# Changing an antibody Fv against a Tox-URI2 domain-containing protein

The target was a bacterial Tox-URI2 domain-containing protein.

Target sequence: MKPHGNSHDNMDEHHLYEILDKQENDIFKYGVSGDPLKEDGTSPRAEKQIRFLNKAVGWLRYFGEVLLTGIKGRKTAEDIENQYIEEYRKKHGRKPRGNS

Starting heavy and light chains, each numbered sequentially: VH: QVQLQQSGAELVRPGTSVKMSCKAAGYLFEYFPTGWIKQRPGHGLEWIGDILPKNGKTNYNEKFKVKATLTADTSSVTAYMQLSSLTSEDSAIYYCTRAYHRFFGYWGQGTLVTVSA VL: DIVMTQSPSSLAMSVGQKVTLSCKSSQSLLGSKNGMNLLAWYQQKPGQSPKMLVYFASKRDSGVPDRFIGSGSGTDFTLTISSVQAEDLADYFCQQSVSKPLTFGAGTKLELK

The two are predicted to dock like this:
Amino acid sequence: MKPHGNSHDNMDEHHLYEILDKQENDIFKYGVSGDPLKEDGTSPRAEKQIRFLNKAVGWLRYFGEVLLTGIKGRKTAEDIENQYIEEYRKKHGRKPRGNS
Amino acid sequence: QVQLQQSGAELVRPGTSVKMSCKAAGYLFEYFPTGWIKQRPGHGLEWIGDILPKNGKTNYNEKFKVKATLTADTSSVTAYMQLSSLTSEDSAIYYCTRAYHRFFGYWGQGTLVTVSA
Amino acid sequence: DIVMTQSPSSLAMSVGQKVTLSCKSSQSLLGSKNGMNLLAWYQQKPGQSPKMLVYFASKRDSGVPDRFIGSGSGTDFTLTISSVQAEDLADYFCQQSVSKPLTFGAGTKLELK
């Protein structure tokens, strides 16, 4: 259910999420979304991708986490996403598999 | 690259206050919490708390909630920690940190505080 | 608070030997939302800030030599150094990120000889 806190979900507001790969003990992807978070703090955009990924492999391999909330504007959200991707690339010599 | 540059060592008397700084560079400072950690010889590492510069929201370890005050100034890209009512137990090295996946991936060089009667 | 217990408190080893450091937590460190073990290991050389070696219990950080191997799950974790080198003289700390306050183990001091 979309949140009932009517003023809670600002359409300018973005969040940064990650998708983790439990099998590889690795970050699969960073992403951003302007979609409102659910009441439990989960990202509908991330959860949709996770359901698709898990269905494709047949087990609960992928999990999500929202890392940052309250990001004002898409450009700022993408800049933060790129910072996470670049930090990963510097640490591991490649982008996350879901960001290549 | 992420950099955290801390203010210099402090030699202070009991009962006074001290305020130290942590100047950040190489990331979008206002959107990332700045954490603070105390290290005293023989007592290991203790998490004091963190602050989100964007809105000033803090989380404190209850042990330090009266002792420490965390602030941040987004215009100077600097986080601050003030320690009040100093005692010898506050003599320590204090680190600022920025998280990496909920862990302390980036550390300042530390600020030594010596409380001497 | 989650108590992190490290053993041994200190250890003296010769270059080339295998060392295993223990970290035990009072509660499971398995993240309920992400399915990952929320544990990190840090190395602190004399006069330096701590440096993250391993996160998610077993993922090595950038520039960390392959001889550093994190393992374990739930409440029992280890950091193994498969062949100790002279530059590994340091204190080693484990740290949990499951719940606040975030807590560290008391550390293991690794000495050569």

All structures and binding effects here were predicted from computer models, not measured.

## Heavy K54Q and H101V, light G35Q

Heavy Lys54 hydrogen-bonded to the backbone of target Gly70, and heavy His101 bonded to target Glu18 and Tyr30 while resting against Ile27 and Tyr30. Light Gly35 only grazed target Lys22 and Phe63. Should the binder carry K54Q, H101V and G35Q, the models predicted, its affinity would rise, so this candidate became the reference.

Gln54 kept the Gly70 bond, and Val101 kept only the Ile27 contact. Gln35 lay against Phe63 and made a backbone hydrogen bond with Lys22. That added surface may have outweighed the histidine's lost bonds, though the changes were not tested separately.

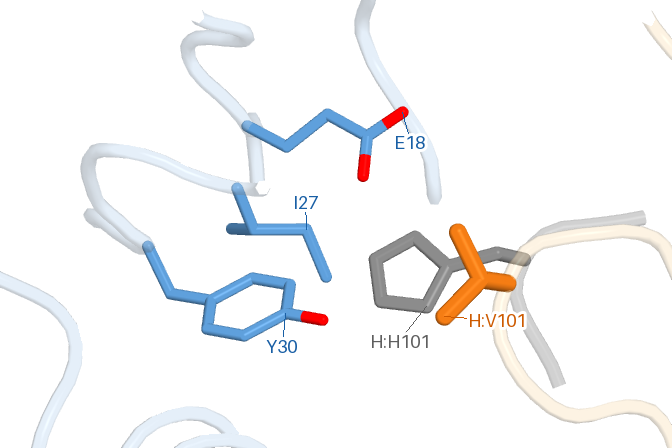
Heavy H101V beside target Glu18, Ile27 and Tyr30, with the old side chain gray, the new one orange and target residues blue. The close-ups each come from a single predicted structure, whose polar contacts are dashed; only those that persist from model to model count as bonds in the text.

## Light N34D and M36Q

Light Asn34 touched target Leu20 and hydrogen-bonded to Glu65, while light Met36 lay across target Leu20, Lys22 and Asn25. Honestly, the N34D/M36Q candidate looked like a step backward in the predictions, and it was dropped.

Asp34 put a negative charge beside Glu65, and Gln36 reached only Leu20. Repulsion and thinner packing could both have contributed.

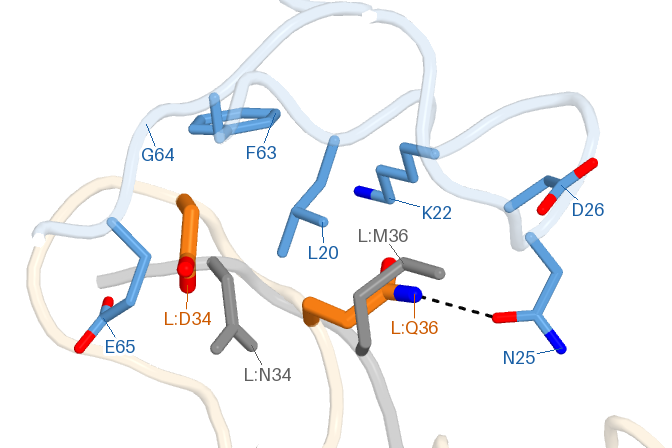
Light M36Q and N34D near target Leu20, Lys22, Asn25 and Glu65.

## Heavy G26T and F104P

Heavy Gly26 made a backbone hydrogen bond with target Gln83, and heavy Phe104 had no consistent contact. Under G26T and F104P, predicted affinity went up, and both were carried forward.

Neither new residue settled against the target. Instead, heavy Leu28 moved from target Asp79 and Ile80 to Gln83, heavy Tyr31 traded target Ile71 for a backbone bond with Tyr84, and heavy Leu52 met target Leu68. Threonine and proline restrict the backbone, so they may have acted by reshaping the loops.

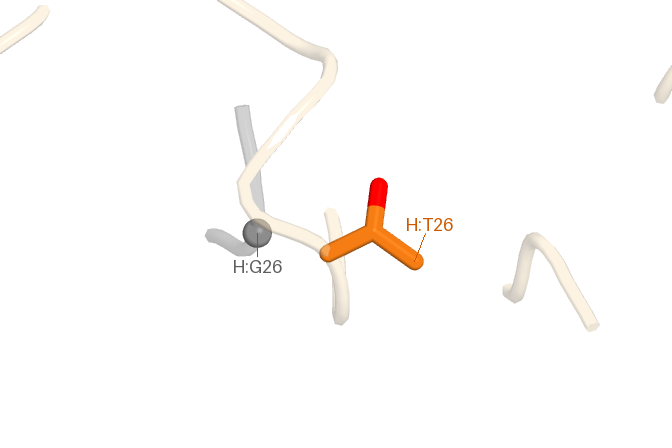
Heavy G26T, with no target residue close enough to be drawn.

## Heavy Y100E and R102N

Heavy Tyr100 rested against target Glu87 and Lys91 and hydrogen-bonded to His92. Heavy Arg102 formed salt bridges with target Glu18 and Glu65. Once Y100E and R102N were made, the binder was predicted to grip far more loosely, so the reference stood.

Glu100 paired with Lys91 but lost Glu87 and His92, and Asn102 held only a hydrogen bond to Glu18. The new salt bridge apparently could not make up for the missing ring and arginine.

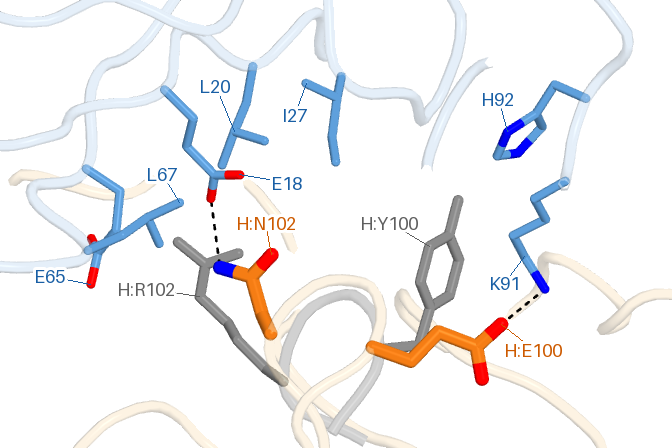
Heavy R102N and Y100E near target Glu18, Glu65, Lys91 and His92.

## Heavy F32S and Q54F

Heavy Phe32 lay against target Tyr84 and Glu87, while heavy Gln54 by now only skimmed target Thr69, Gly70 and Ile71. With F32S and Q54F in the binder, predicted binding went up, making this the new reference.

Ser32 hardly reached Tyr84, although heavy Leu28 picked up that contact. Phe54 spread over Leu68, Gly70 and Ile71. Covering this nonpolar patch with a ring seemed the likelier source of the gain.

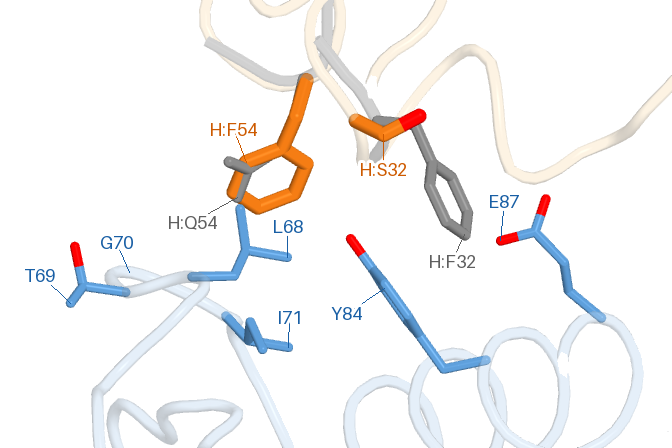
Heavy Q54F and F32S near target Leu68, Gly70, Ile71, Tyr84 and Glu87.

## Heavy Y106E, light F56G

Heavy Tyr106 both leaned on and hydrogen-bonded to target Glu87. Light Phe56 met target Asn25 through packing and a backbone bond. Y106E with F56G, compared with the reference, was predicted to reduce affinity sharply and was discarded.

Glu106 lost contact, as one might expect of an acid facing another acid, and Gly56 kept only the backbone bond. Removing a ring from each chain probably weakened separate parts of the interface.

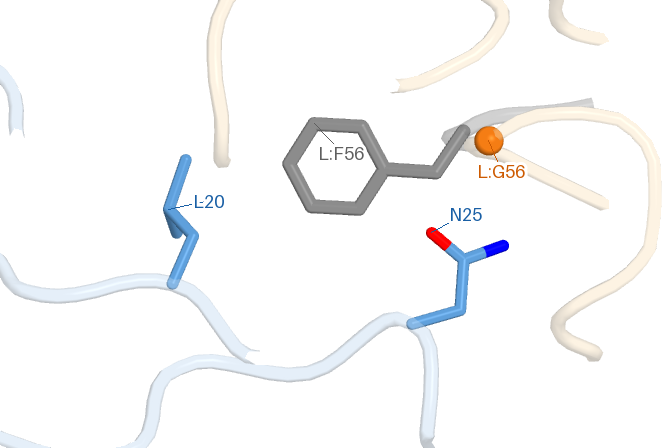
Light F56G beside target Leu20 and Asn25.

## Heavy L28E, Y100H and Y106N

Heavy Leu28 sat on target Gln83, Tyr84 and Glu87. Heavy Tyr100 held target Lys91 and His92, and heavy Tyr106 held Glu87. Should the binder carry L28E, Y100H and Y106N, its computed affinity would fall steeply, so none was kept.

Glu28 brought its charge close to Glu87, His100 retained Lys91 without the His92 bond, and Asn106 found no partner. All three plausibly loosened the hold on the same target helix.

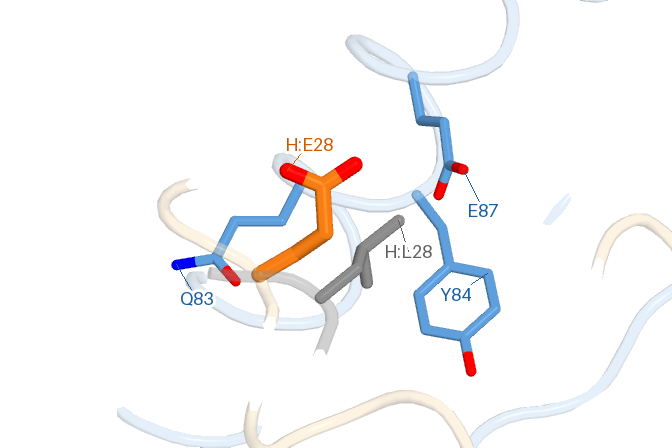
Heavy L28E beside target Gln83, Tyr84 and Glu87.

## Light M36L and Y55N

Light Met36 covered target Leu20, Lys22 and Asn25, and light Tyr55, a framework residue, just brushed target His92. Honestly, M36L with Y55N looked like a loss in predicted affinity, and the reference was unchanged.

Leu36 preserved the methionine's contacts, Asn55 made none, and heavy Tyr106 lost its bond to target Glu87. Tyr55 may have been supporting nearby loops, but the contacts left the cause uncertain.

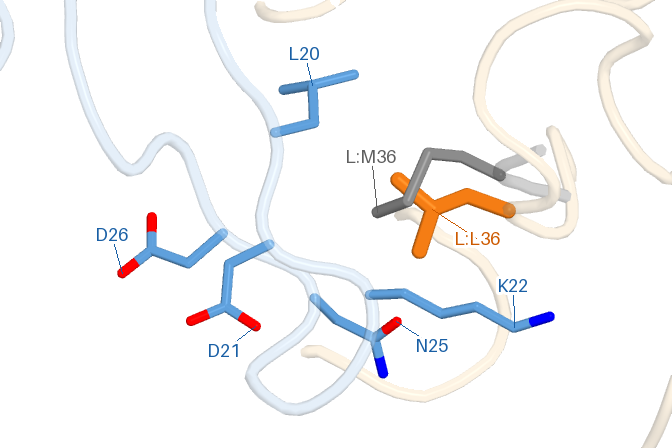
Light M36L among target Leu20, Lys22 and Asn25.

## Heavy R98W and Y100S

Heavy Arg98 formed a salt bridge with target Glu87, while heavy Tyr100 engaged target Lys91 and His92. Under R98W and Y100S, modelled affinity went down a long way, and the pair was set aside.

Trp98 made no lasting contact, and Ser100 offered only a hydrogen bond to Lys91. Heavy Val101 also left target Ile27. Losing Glu87's charge partner together with the tyrosine ring probably undermined heavy CDR3's hold.

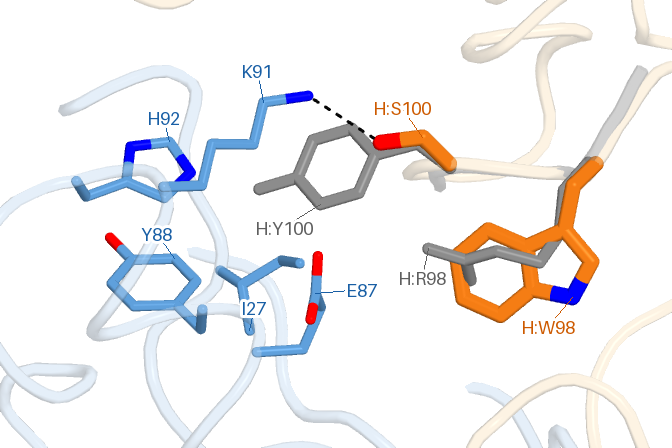
Heavy Y100S and R98W near target Glu87, Lys91 and His92.

## Heavy S32F and F54K

Heavy Ser32 scarcely met target Tyr84, and heavy Phe54 covered target Leu68, Gly70 and Ile71. Once S32F and F54K restored the starting residues, the predicted grip was much looser than the reference's, and the candidate was dropped.

Phe32 lay against target Gln83 and Tyr84, but Lys54 only grazed Gly70, and heavy Leu28 slid back to target Asp79 and Ile80. Since position 32 gained contact, suspicion fell on lysine, a poor match for the nonpolar patch.

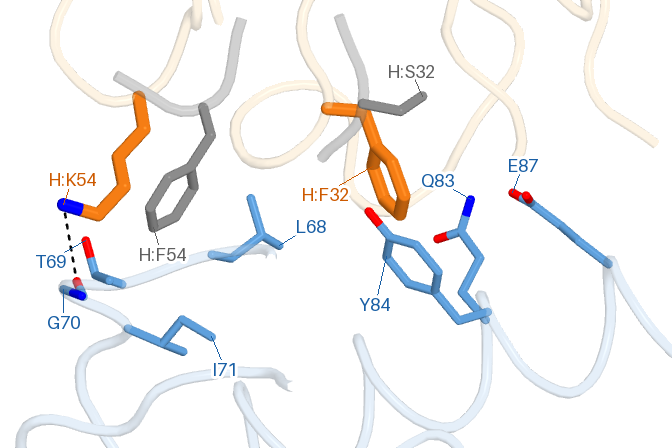
Heavy F54K and S32F near target Leu68, Gly70, Ile71, Gln83 and Tyr84.

## Heavy R102G and Y106W

Heavy Arg102 bridged target Glu18 and Glu65, and heavy Tyr106 bonded to and rested on target Glu87. With R102G and Y106W in the binder, predicted binding stayed about where it was, so the reference was retained.

Gly102 gave up the salt bridges, and Trp106 stayed against Glu87 without the hydrogen bond. Either those polar contacts were worth little, as can happen when water competes for them, or the larger ring compensated.

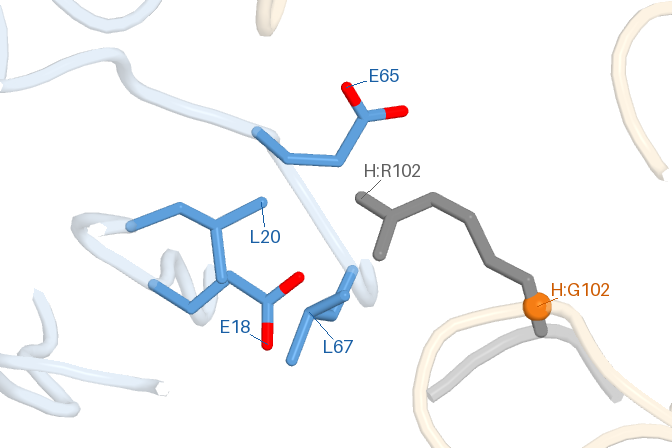
Heavy R102G near target Glu18 and Glu65.

## Heavy S32T, Y100K and R102G

Heavy Ser32 sat at the edge of target Tyr84, heavy Tyr100 held target Lys91 and His92, and heavy Arg102 paired with target Glu18 and Glu65. S32T, Y100K and R102G, compared with the reference, were predicted to reduce affinity greatly and went no further.

The models could not place this candidate reliably, so its contacts were unknown. R102G had just been tolerated in other company, which tentatively pointed to Lys100, a positive charge introduced near Lys91.

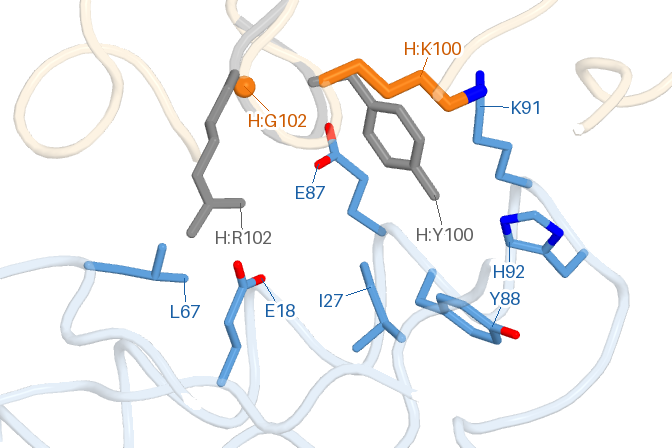
Heavy Y100K and R102G, laid onto the reference's pose, near target Glu18, Glu87, Lys91 and His92.

## Heavy Y27L, light S58N

Heavy Tyr27 only brushed target Gln83, and light Ser58 hydrogen-bonded to target Asn25. Should the binder carry Y27L and S58N, its expected affinity would hold roughly steady, and the changes were not adopted.

Leu27 was just as peripheral, and Asn58 kept the Asn25 bond. Each seemed to do its predecessor's job.

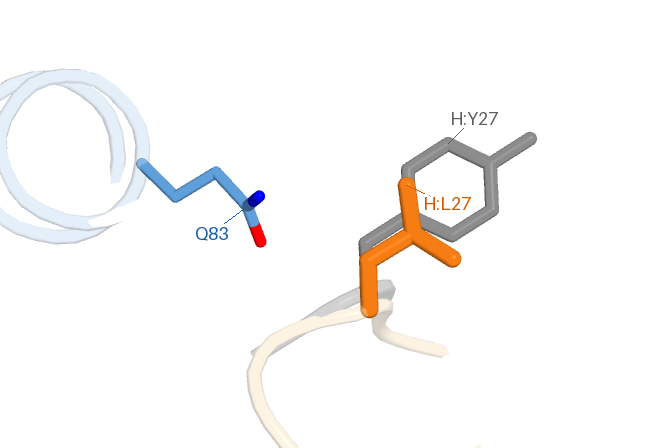
Heavy Y27L beside target Gln83.

## Heavy Y31H and R102N

Heavy Tyr31 lay against target Leu68 and Ile80, with a backbone bond to Tyr84. Heavy Arg102 paired with target Glu18 and Glu65. Honestly, the Y31H/R102N candidate looked like a long step backward in the models, and it was discarded.

His31 kept the same partners, while Asn102 hardly reached Glu65. Lost salt bridges alone were an unconvincing explanation, given the earlier result with glycine. Histidine may have covered the nonpolar surface less well, or asparagine may have suited the loop poorly.

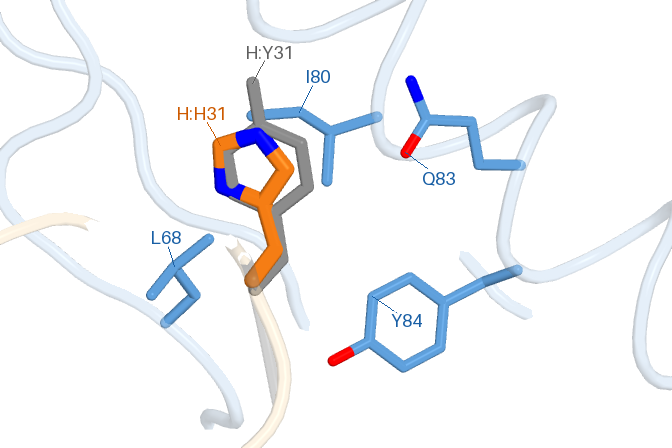
Heavy Y31H among target Leu68, Ile80, Gln83 and Tyr84.

## Heavy Y106N, light D61S

Heavy Tyr106 held target Glu87, and light Asp61 formed a salt bridge with target Lys91. Under Y106N and D61S, computed affinity went down, and the reference stayed.

Neither replacement kept a contact, and light Ser62 also came away from Lys91. The shorter side chains probably could not reach the helix.

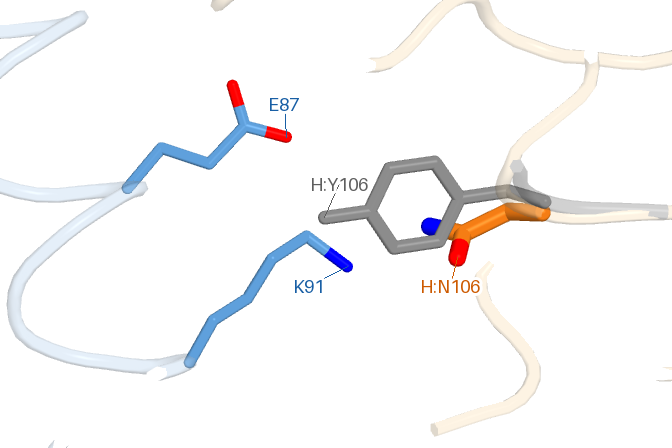
Heavy Y106N near target Glu87 and Lys91.

## Light Q35W and F56H

Light Gln35 touched target Phe63 and made a backbone bond with Lys22. Light Phe56 rested on target Asn25 and bonded to it through the backbone. Once Q35W and F56H were made, the binder was predicted to grip more loosely, so neither was kept.

His56 added a hydrogen bond to Asn25. Trp35, however, merely leaned on Lys22, and light Asn34 shifted from target Leu20 and Glu65 to Phe63. The bulky tryptophan may have displaced light CDR1.

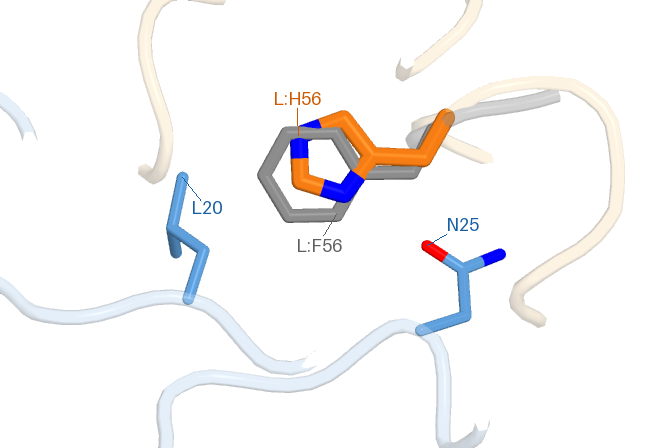
Light F56H beside target Leu20 and Asn25.

## Heavy L28Y, Y31L and F54V

Heavy Leu28 sat on target Gln83, Tyr84 and Glu87; heavy Tyr31 on target Leu68, Ile80 and Tyr84; and heavy Phe54 on target Leu68, Gly70 and Ile71. With L28Y, Y31L and F54V in the binder, predicted binding dropped sharply, and the candidate was set aside.

Tyr28 kept only Gln83, Leu31 touched Ile80 and Gln83, and Val54 lost contact. All were still hydrophobic, suggesting that shape and reach mattered too.

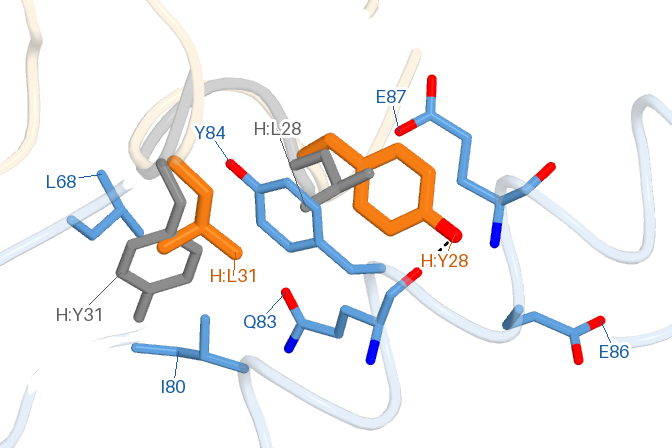
Heavy Y31L and L28Y near target Leu68, Ile80, Gln83, Tyr84 and Glu87.

## Heavy S32F, light N34S

Heavy Ser32 barely reached target Tyr84, while light Asn34 touched target Leu20 and bonded to Glu65. S32F with N34S, compared with the reference, was predicted to enhance affinity, and both were carried forward.

Phe32 spread over target Gln83, Tyr84 and Glu87, and heavy Leu28 left Tyr84 and reached Lys90. Ser34 only skimmed the target, and heavy Tyr31 and Phe54 came off target Leu68. The restored ring was the likelier benefit, which strengthened the case against F54K in the earlier pairing with S32F.

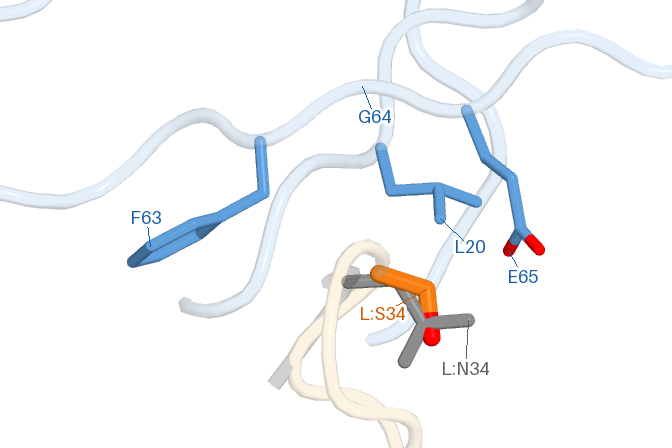
Light N34S near target Leu20, Phe63, Gly64 and Glu65.

## The resulting design

That candidate was the best overall, with a confidently modelled interface and far better predicted binding than the start. It carried heavy G26T, K54F, H101V and F104P and light N34S and G35Q, with heavy Phe32 restored.

Final sequences: VH: QVQLQQSGAELVRPGTSVKMSCKAATYLFEYFPTGWIKQRPGHGLEWIGDILPFNGKTNYNEKFKVKATLTADTSSVTAYMQLSSLTSEDSAIYYCTRAYVRFPGYWGQGTLVTVSA VL: DIVMTQSPSSLAMSVGQKVTLSCKSSQSLLGSKSQMNLLAWYQQKPGQSPKMLVYFASKRDSGVPDRFIGSGSGTDFTLTISSVQAEDLADYFCQQSVSKPLTFGAGTKLELK

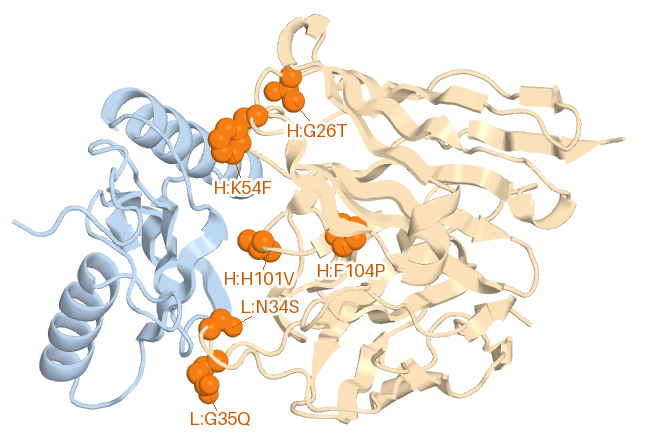
The whole final complex, with the target pale blue, the binder pale orange and side chains that differ from the start as orange spheres.

## What the predictions favor against this target

Because changes came in groups, these preferences were inferred. The predictions favored broad coverage of the target helix from Asp79 to His92, using leucine at heavy 28 and aromatic rings at heavy 31, 32, 100 and 106. Every candidate that replaced heavy Tyr100 fared far worse. Heavy Arg98 and light Asp61 supplied opposite charges for target Glu87 and Lys91.

On the target's strands, the models favored nonpolar side chains at heavy 101 and light 36 and 56, facing Ile27, Leu20 and Asn25. Light Gln35 suited target Phe63, and serine or asparagine at light 58 served Asn25. Candidates with phenylalanine at heavy 54 outdid those with lysine or valine, although it had no steady contact in the final model. Heavy Arg102 matched target Glu18 and Glu65 but was dispensable alongside heavy Trp106.

The predictions argued against placing acids beside target Glu65 or Glu87, lysine beside Lys91 or the Leu68 patch, and small polar residues where rings covered the helix.